# Side-chain substitutions in a helical minibinder against a YhcH/YjgK/YiaL family protein

The starting design was a 63-residue minibinder that laid two helices against a YhcH/YjgK/YiaL family protein from Limosilactobacillus. All structures and binding outcomes described here were computed, and none was measured.

Target sequence, possibly one domain of the protein: MIITSKDQVDRYKNLSKNLDQALDYIQQTKLEDFVDGESKEVCAGVKYSVFDYQAANGQPGAMFEQHQEWVDIHLIVKGTEQMAVTSKDLVTTTQPYDPDKDCALFVGQPKVVVTLHPGDMLIAFPEDIHQPGIELNDDVIRKAMIKVKVDF

Starting binder sequence: VAVDFFDFYRRQIRYFAKFKKKYKKAPKNSSGYDYYEYYLERFDRQLPVLEELAREELRRAAQ

Structure prediction before any mutation:
């Protein structure tokens, strides 16, 4: 996993072509220009949606997800989102990997809990068992969910 | 130890009930409504597994 900010993405370039294209787009786009309700395919292998919501994924450990085909980039545009990341030895599988949804589900103990503020981002690679949307407060969060097709 | 896991699974079940209340209040025409439906579907899949894990912890504690 990578936990960083929008203005620090240069440090994480040259990992893959698709990731570089996503990070370039994030760097070149003003944070306020991620507008609620926007959905866009930036290029082959990079797409995103922007939405407003209140965090609803329970306390730390309530439900972790893991993907195989897509990297998740969680970019916080407005509000504050708490996320957790863990390892397979700290969780119980509640749903095996479903290739139709690109998702496996888990419940258990967090290893890292992080609070993301506007401009902060978490990059979850396929190995990262992660829990977004932890209920920290009742704030409305604007998030850009950027999906990057695995090419590494 | 085993009691801690039972309480943990019960807290998760309670948070799913709280989520359903928040989902019912969400505006259906909002950009976030699909996000709530995404989590509702996954919580419904997870719930029976959590209930079984809680029952297993009770059985272990009774031994």
């Amino acid at each position: 996993m990578i936990i960083t900010s929008k203005d620090q993405v240069d440090r994480y370039k040259n990992l893959s072509k698709n990731l570089d294209q996503a990070l370039d787009y994030i760097q070149q786009t003003k944070l306020e220009d991620f507008v609620d309700g926007e959905s866009k395919e930036v290029c082959a292998g990079v797409k995103y949606s922007v939405f407003d919501y209140q965090a609803a994924n329970g306390q730390p450990g309530a439900m972790f997800e893991q993907h195989q085909e897509w990297v998740d980039i969680h970019l916080i545009v407005k509000g504050t989102e708490q996320m957790a990341v863990t390892s397979k030895d700290l969780v119980t599988t509640t749903q095996p990997y479903d290739p139709d949804k690109d998702c496996a589900l888990f419940v258990g103990q967090p290893k890292v809990v992080v609070t993301l503020h506007p401009g902060d981002m978490l990059i979850a690679f396929p190995e990262d068992i992660h829990q977004p949307g932890i209920e920290l407060n009742d704030d409305v969060i604007r998030k850009a969910m950027i999906k990057v097709k695995v090419d590494f | 130890v085993a009691v801690d896991f039972f309480d943990f699974y019960r807290r998760q079940i309670r948070y799913f009930a709280k989520f359903k209340k928040k989902y019912k209040k969400a505006p259906k025409n909002s950009s976030g409504y699909d996000y709530y439906e995404y989590y509702l579907e996954r919580f419904d899949r997870q719930l029976p597994v959590l209930e079984e894990l809680a029952r297993e912890e009770l059985r272990r504690a009774a031994q």

The binder's first helix followed the target loop from Q54 to M63, with F8, R11, Q12, Y15, F19 and K22 facing it, while binder K18 formed a salt bridge with target E135. At the start of the second helix, binder S31 and G32 hydrogen-bonded to the backbone of target strand residue D52. Next, binder Y35, Y36, Y39 and F43 covered a surface that included target F51, Y53, A56, N57 and M63. Farther along, binder Q46, V49 and L50 reached the strands carrying target T94 and V107.

Each trial made one substitution in the best design so far, the incumbent, and was compared with it.

## Trial 1: V3->L

V3->L was predicted to be tolerated, with no appreciable change in binding. Neither valine nor the longer leucine engaged the target consistently from this loop near the binder's N-terminus. The starting design remained the incumbent.

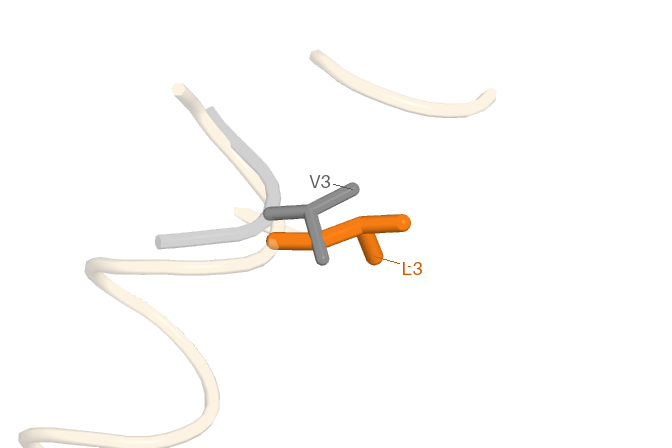
V3->L, with the old side chain gray and the new one orange; target residues, blue in the close-ups, are too distant to be drawn here. In every panel, a dashed line is a polar contact in that particular model; the text counts only contacts that most of the models share.

## Trial 2: K21->R

K21->R was computed to be neutral and was not retained. The exchange preserved a positive charge on the first helix, at a position where neither side chain had a lasting hold on the target. Binder F8 picked up a contact with target Q59, to no evident benefit.

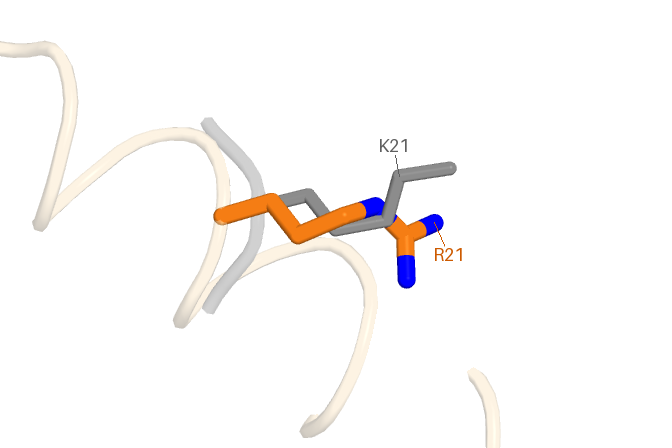
K21->R, with no target residue near enough to be drawn.

## Trial 3: Q12->V

Q12->V was expected to give a stronger binder, and it became the incumbent. Glutamine in the first helix had rested against target A62, which the shorter valine only grazed. Elsewhere, binder Y15 and Y38 lost their contacts with target Q59 and E65, respectively, and binder K22 lost its hydrogen bond to the target's A55 backbone. These losses do not explain the gain, although a compact nonpolar group may suit the neighborhood of an alanine better than an amide does.

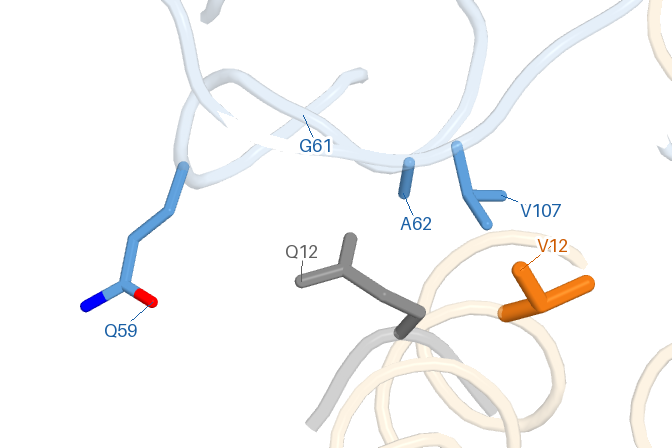
Q12->V near target Q59, G61, A62 and V107.

## Trial 4: K22->L

K22->L was predicted to be advantageous and was carried forward alongside V12. In the incumbent, this first-helix lysine had lain against target Q54 and A56, whereas leucine kept to Q54. Since the lysine was making no salt bridge, leucine may have supplied the useful hydrocarbon surface without bringing an unpaired charge to the loop.

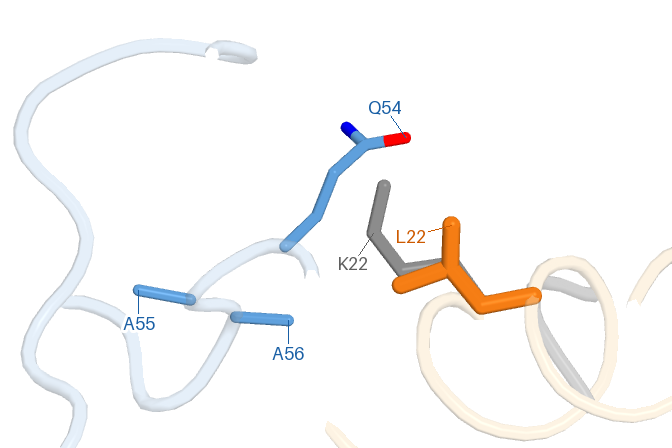
K22->L beside target Q54, A55 and A56.

## Trial 5: F19->H

F19->H was predicted to be severely damaging and was rejected. The first-helix phenylalanine had covered target A56 and N57, but histidine merely brushed A56 and E135. Other contacts rearranged, and binder R11 lost its hydrogen bond to the target's P60 backbone. The smaller, more polar imidazole was probably a poor replacement for a phenyl ring lying over this loop.

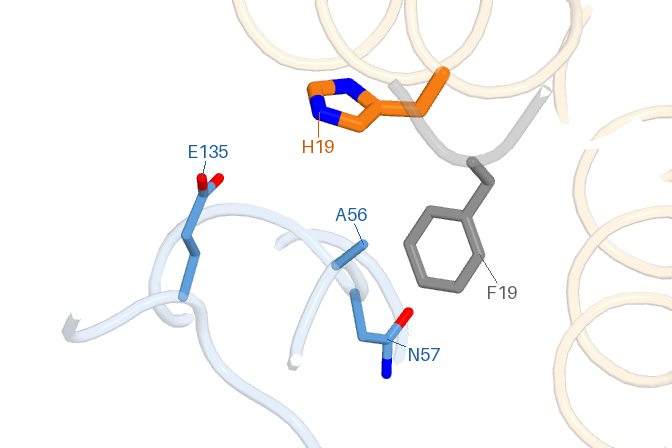
F19->H near target A56, N57 and E135.

## Trial 6: Y35->N

Y35->N was computed to be strongly unfavorable, so tyrosine stayed. In the second helix, it had leaned on target Y53, and asparagine touched both Y53 and F51. The number of neighbors was therefore a poor guide. A small amide presumably could not supply the broad, largely nonpolar face that suits these aromatic target residues.

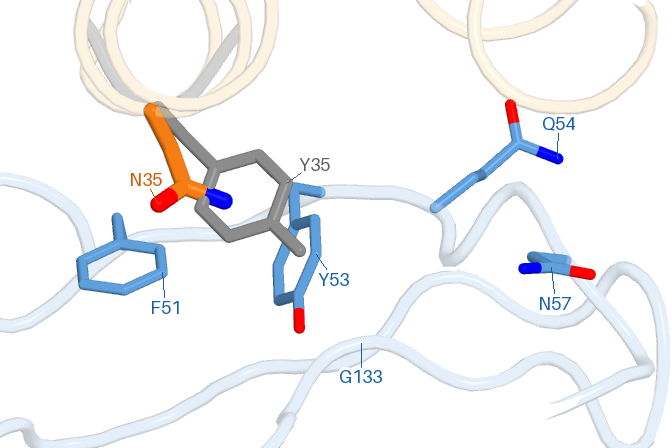
Y35->N among target F51, Y53, Q54, N57 and G133.

## Trial 7: S31->G

For S31->G, predicted binding was essentially unchanged, and the incumbent stood. Serine had hydrogen-bonded to target D36 and the D52 backbone while touching F51. Glycine bonded to D36 through its own backbone, and binder Y35 gained contact with target F51, which may have compensated. A hydrogen bond also appeared between binder Y39 and target E65.

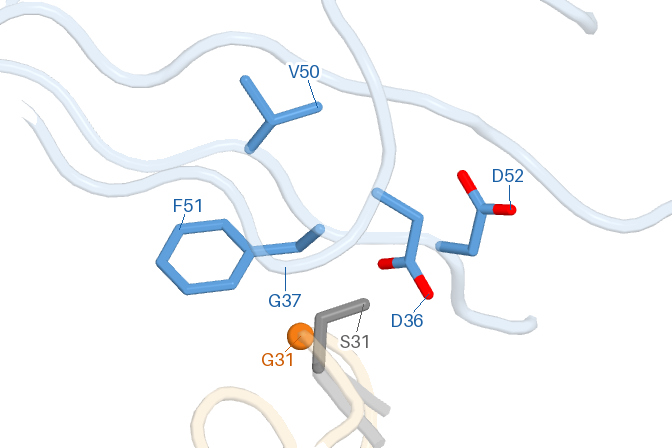
S31->G beside target D36, G37, V50, F51 and D52.

## Trial 8: L22->A

L22->A was expected to hurt considerably and was discarded. Alanine fell short of target Q54, which leucine had reached. Along the same helix, binder R11 and Y15 lost their hydrogen bonds to the target backbone at P60 and Q59. Taken with K22->L, this suggested that position 22 needed enough length to meet the loop as well as nonpolar character.

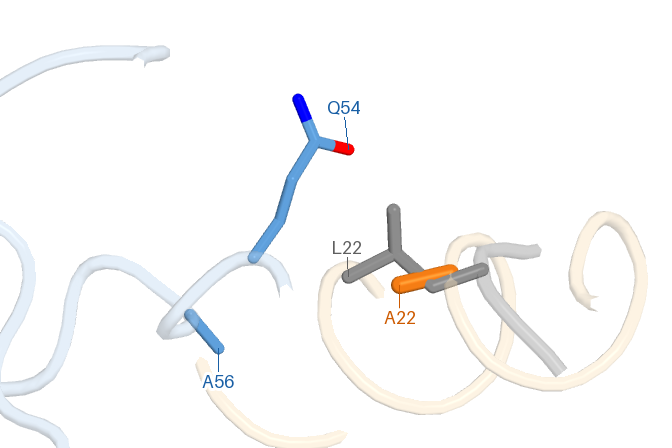
L22->A near target Q54 and A56.

## Trial 9: F43->I

F43->I was predicted to be tolerated but offered no advantage, and it was not adopted. Like phenylalanine, isoleucine sat against target M63 from the second helix. Binder R42 and Q46 lost contact with that methionine, while binder Y15 gained it. An aliphatic group thus appeared to serve as well as a plain aromatic ring against the flexible, hydrophobic M63.

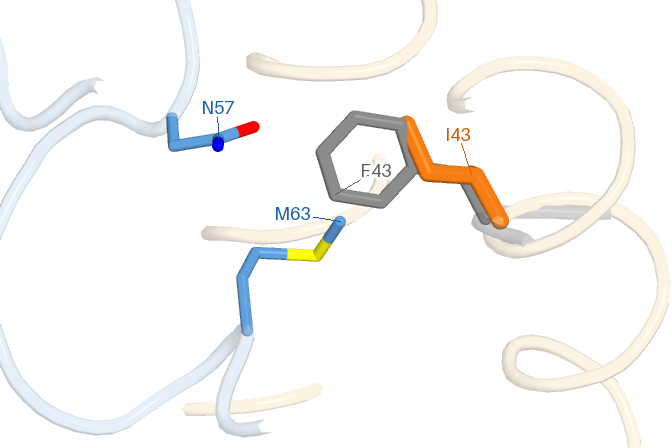
F43->I beside target N57 and M63.

## Trial 10: Y36->W

Y36->W was expected to produce a much weaker binder and was set aside. The second-helix tyrosine had touched target Y53 and hydrogen-bonded to the Q54 backbone. Tryptophan lay against Q54 and A56 but kept neither original interaction. Binder K18 and F19 also lost their contacts with target A56 and N57, respectively. The bulkier indole may have crowded the loop while failing to replace the tyrosine's hydrogen bond.

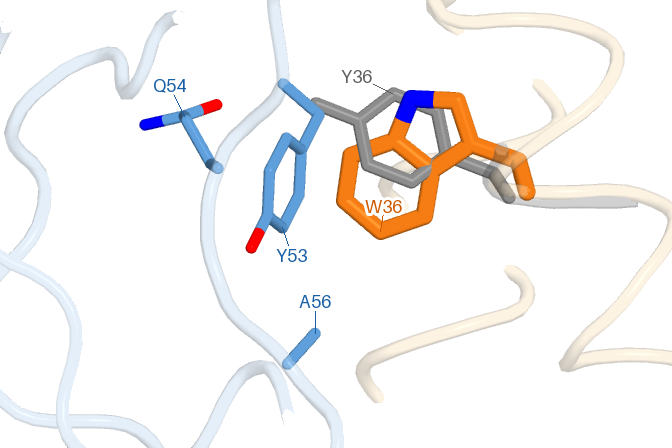
Y36->W near target Y53, Q54 and A56.

## Trial 11: L50->M

A large unfavorable change was computed for L50->M, and leucine was kept. Late in the second helix, leucine had spanned target T94 and V107, but methionine met only V107. Binder Q46 also lost its hydrogen bond to the target's A62 backbone. Hydrophobicity alone seemed insufficient, and leucine's branched shape probably fitted between the strand residues better.

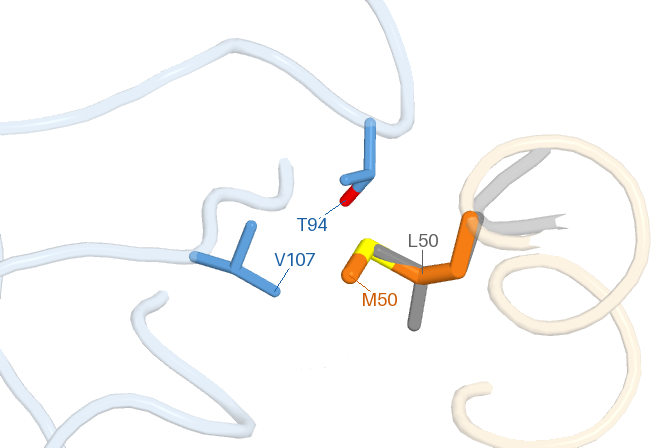
L50->M beside target T94 and V107.

## Trial 12: V49->A

V49->A was predicted to be highly damaging and went no further. Alanine still touched target T94 from the second helix, as valine had, so the local contacts did not account for the size of the effect. On the other helix, binder F5, F8 and R11 lost interactions with target T92, G108 and P60, respectively. Valine's extra bulk may have helped seat this end of the binder.

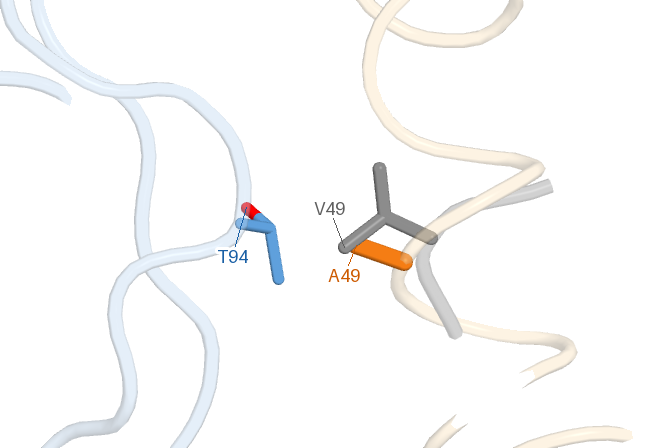
V49->A next to target T94.

## Trial 13: R45->G

R45->G was computed to be neither favorable nor unfavorable, leaving the incumbent in place. The second-helix arginine had rested against target Q95 and K101, and glycine gave up both. Relief from repulsion between the positive arginine and K101 may have offset the loss. The bond from binder Y39 to target E65 appeared again, but it had accompanied neutral and damaging substitutions alike.

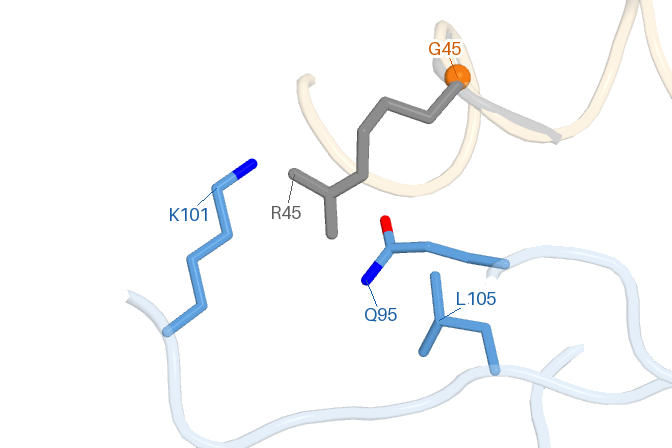
R45->G near target Q95, K101 and L105.

## Trial 14: F43->Y

F43->Y was computed to be favorable and joined V12 and L22 in a new incumbent. Tyrosine preserved the contact with target M63 and added a hydrogen bond to target N57. Binder K18 also came to lie against target E135. Because isoleucine had only matched phenylalanine, the hydroxyl was the likely source of the gain, giving the asparagine a polar partner without sacrificing nonpolar contact.

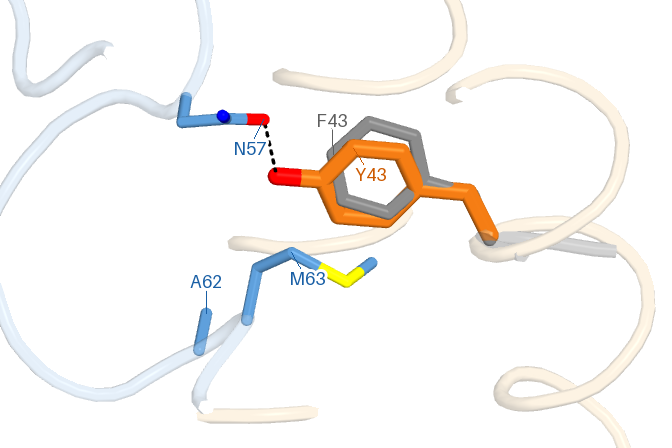
F43->Y beside target N57, A62 and M63.

## Trial 15: E41->D

E41->D was expected neither to help nor to hurt and was not kept. The second-helix glutamate had formed a salt bridge with target K101, which the shorter aspartate scarcely reached. Binder R45 also lost its packing against target Q95. The ion pair apparently contributed little, as is common where charges remain accessible to water.

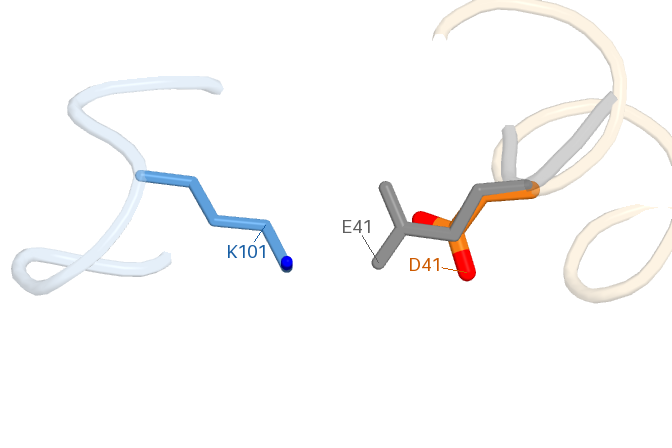
E41->D near target K101.

## Trial 16: F19->H

F19->H, now made in the Y43 incumbent, was again expected to give a far weaker binder and was rejected. Histidine held none of phenylalanine's contacts with target A56 and N57, and the binder shifted on the target. Binder Y15 lost contact with N57, and binder R11 lost its bond to the target's P60 backbone. The agreement across two backgrounds suggested that the phenyl ring helped position the first helix.

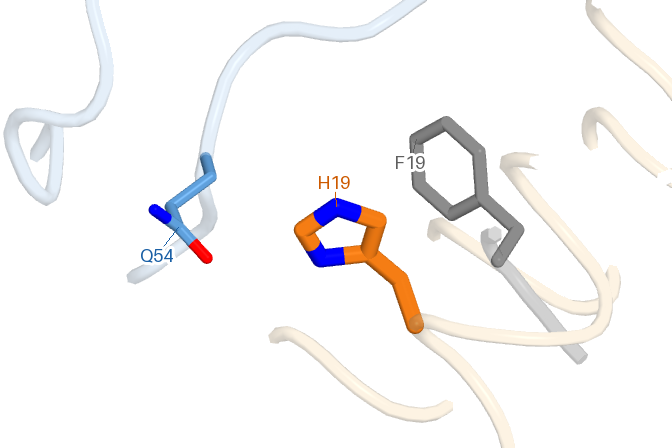
F19->H near target Q54, with the old binder laid onto the new pose.

## Trial 17: R45->I

R45->I was predicted to be tolerated without improving on the incumbent, which stayed. Isoleucine still touched target Q95, but the backbone hydrogen bond to Q95 disappeared, as did the contact and charge repulsion with target K101. With arginine, glycine and isoleucine faring alike, this position seemed to demand little of its side chain.

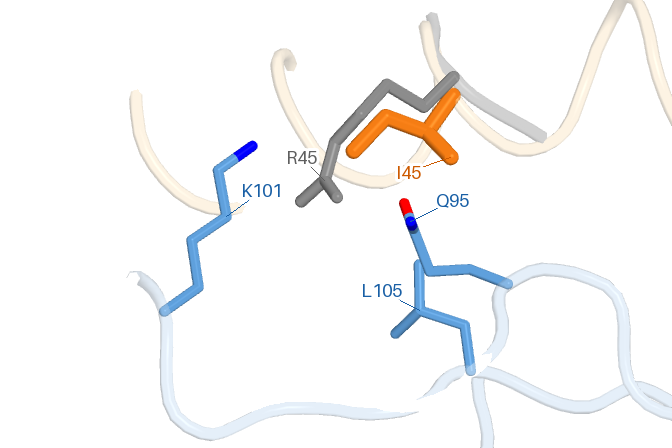
R45->I near target Q95, K101 and L105.

## Trial 18: L50->S

L50->S was computed to be very unfavorable and was dropped. Leucine had bridged target T94 and V107, whereas the serine variant could not be placed reliably on the target, so its contacts could not be interpreted. The result was consistent with the methionine trial, since a small polar residue lacks both leucine's shape and its nonpolar surface.

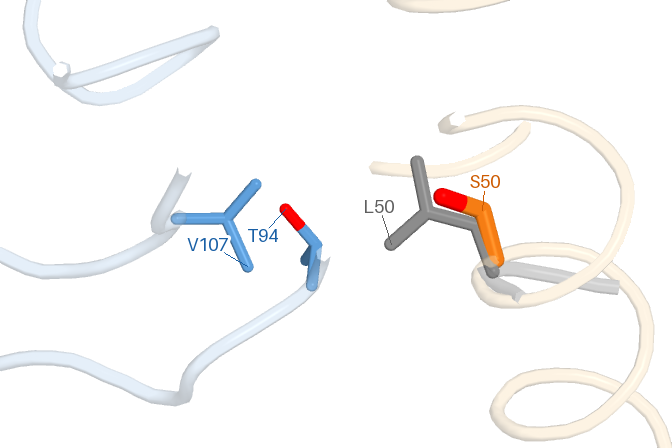
L50->S with target T94 and V107.

## Trial 19: D34->L

D34->L was predicted to leave binding about the same and was not adopted. Aspartate and leucine each made only glancing contact with target F51 from the second helix. Binder F5 gained contact with target V107, and binder R45 lost contact with target K101. The added hydrophobic group was probably too peripheral to exploit the aromatic ring.

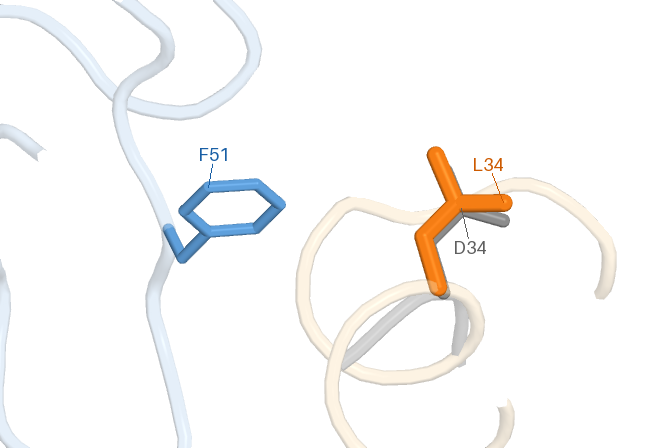
D34->L near target F51.

## The resulting design: Q12->V/K22->L/F43->Y

The best design overall carried Q12->V/K22->L/F43->Y. It was expected to be a much stronger binder than the starting design, and its interface was modelled with confidence.

Final binder sequence: VAVDFFDFYRRVIRYFAKFKKLYKKAPKNSSGYDYYEYYLERYDRQLPVLEELAREELRRAAQ

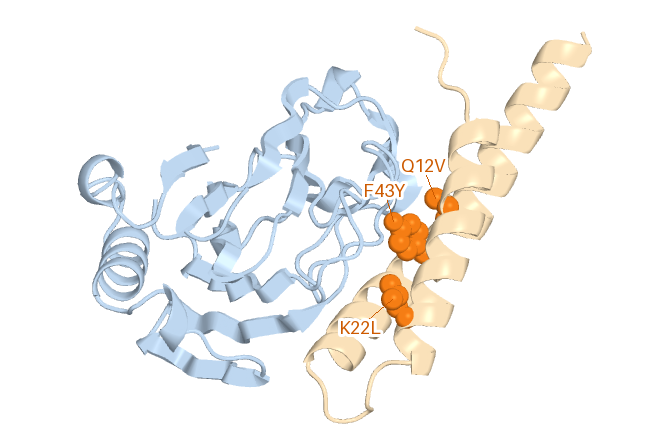
The final complex, with the target pale blue, the binder pale orange and the side chains that differ from the start as orange spheres.

## What the predictions favor for this target

Around the target's Q54 to M63 loop, the predictions favor substantial nonpolar side chains with well-placed polar tips. These are binder F19 over target A56 and N57, binder L22 against target Q54, and binder Y43 against target M63 with a hydrogen bond to N57. Valine is preferred to glutamine at binder position 12, for reasons the contacts leave unclear. Beside target Y53, tyrosines are favored at binder positions 35 and 36, the latter also bonding to the target's Q54 backbone. At target T94 and V107, the preference is for the branched aliphatic side chains of binder V49 and L50.

Binder F8, R11, Y15, Y39, R42 and Q46 also contribute to the modelled interface but were not varied. Binder positions 3, 21, 31, 34, 41 and 45 accepted the changes tried, without predicted gain. The predictions argue against shrinking binder positions 22 and 49 to alanine, placing smaller polar residues at 19, 35 or 50, enlarging Y36 to tryptophan, and exchanging L50 for unbranched methionine.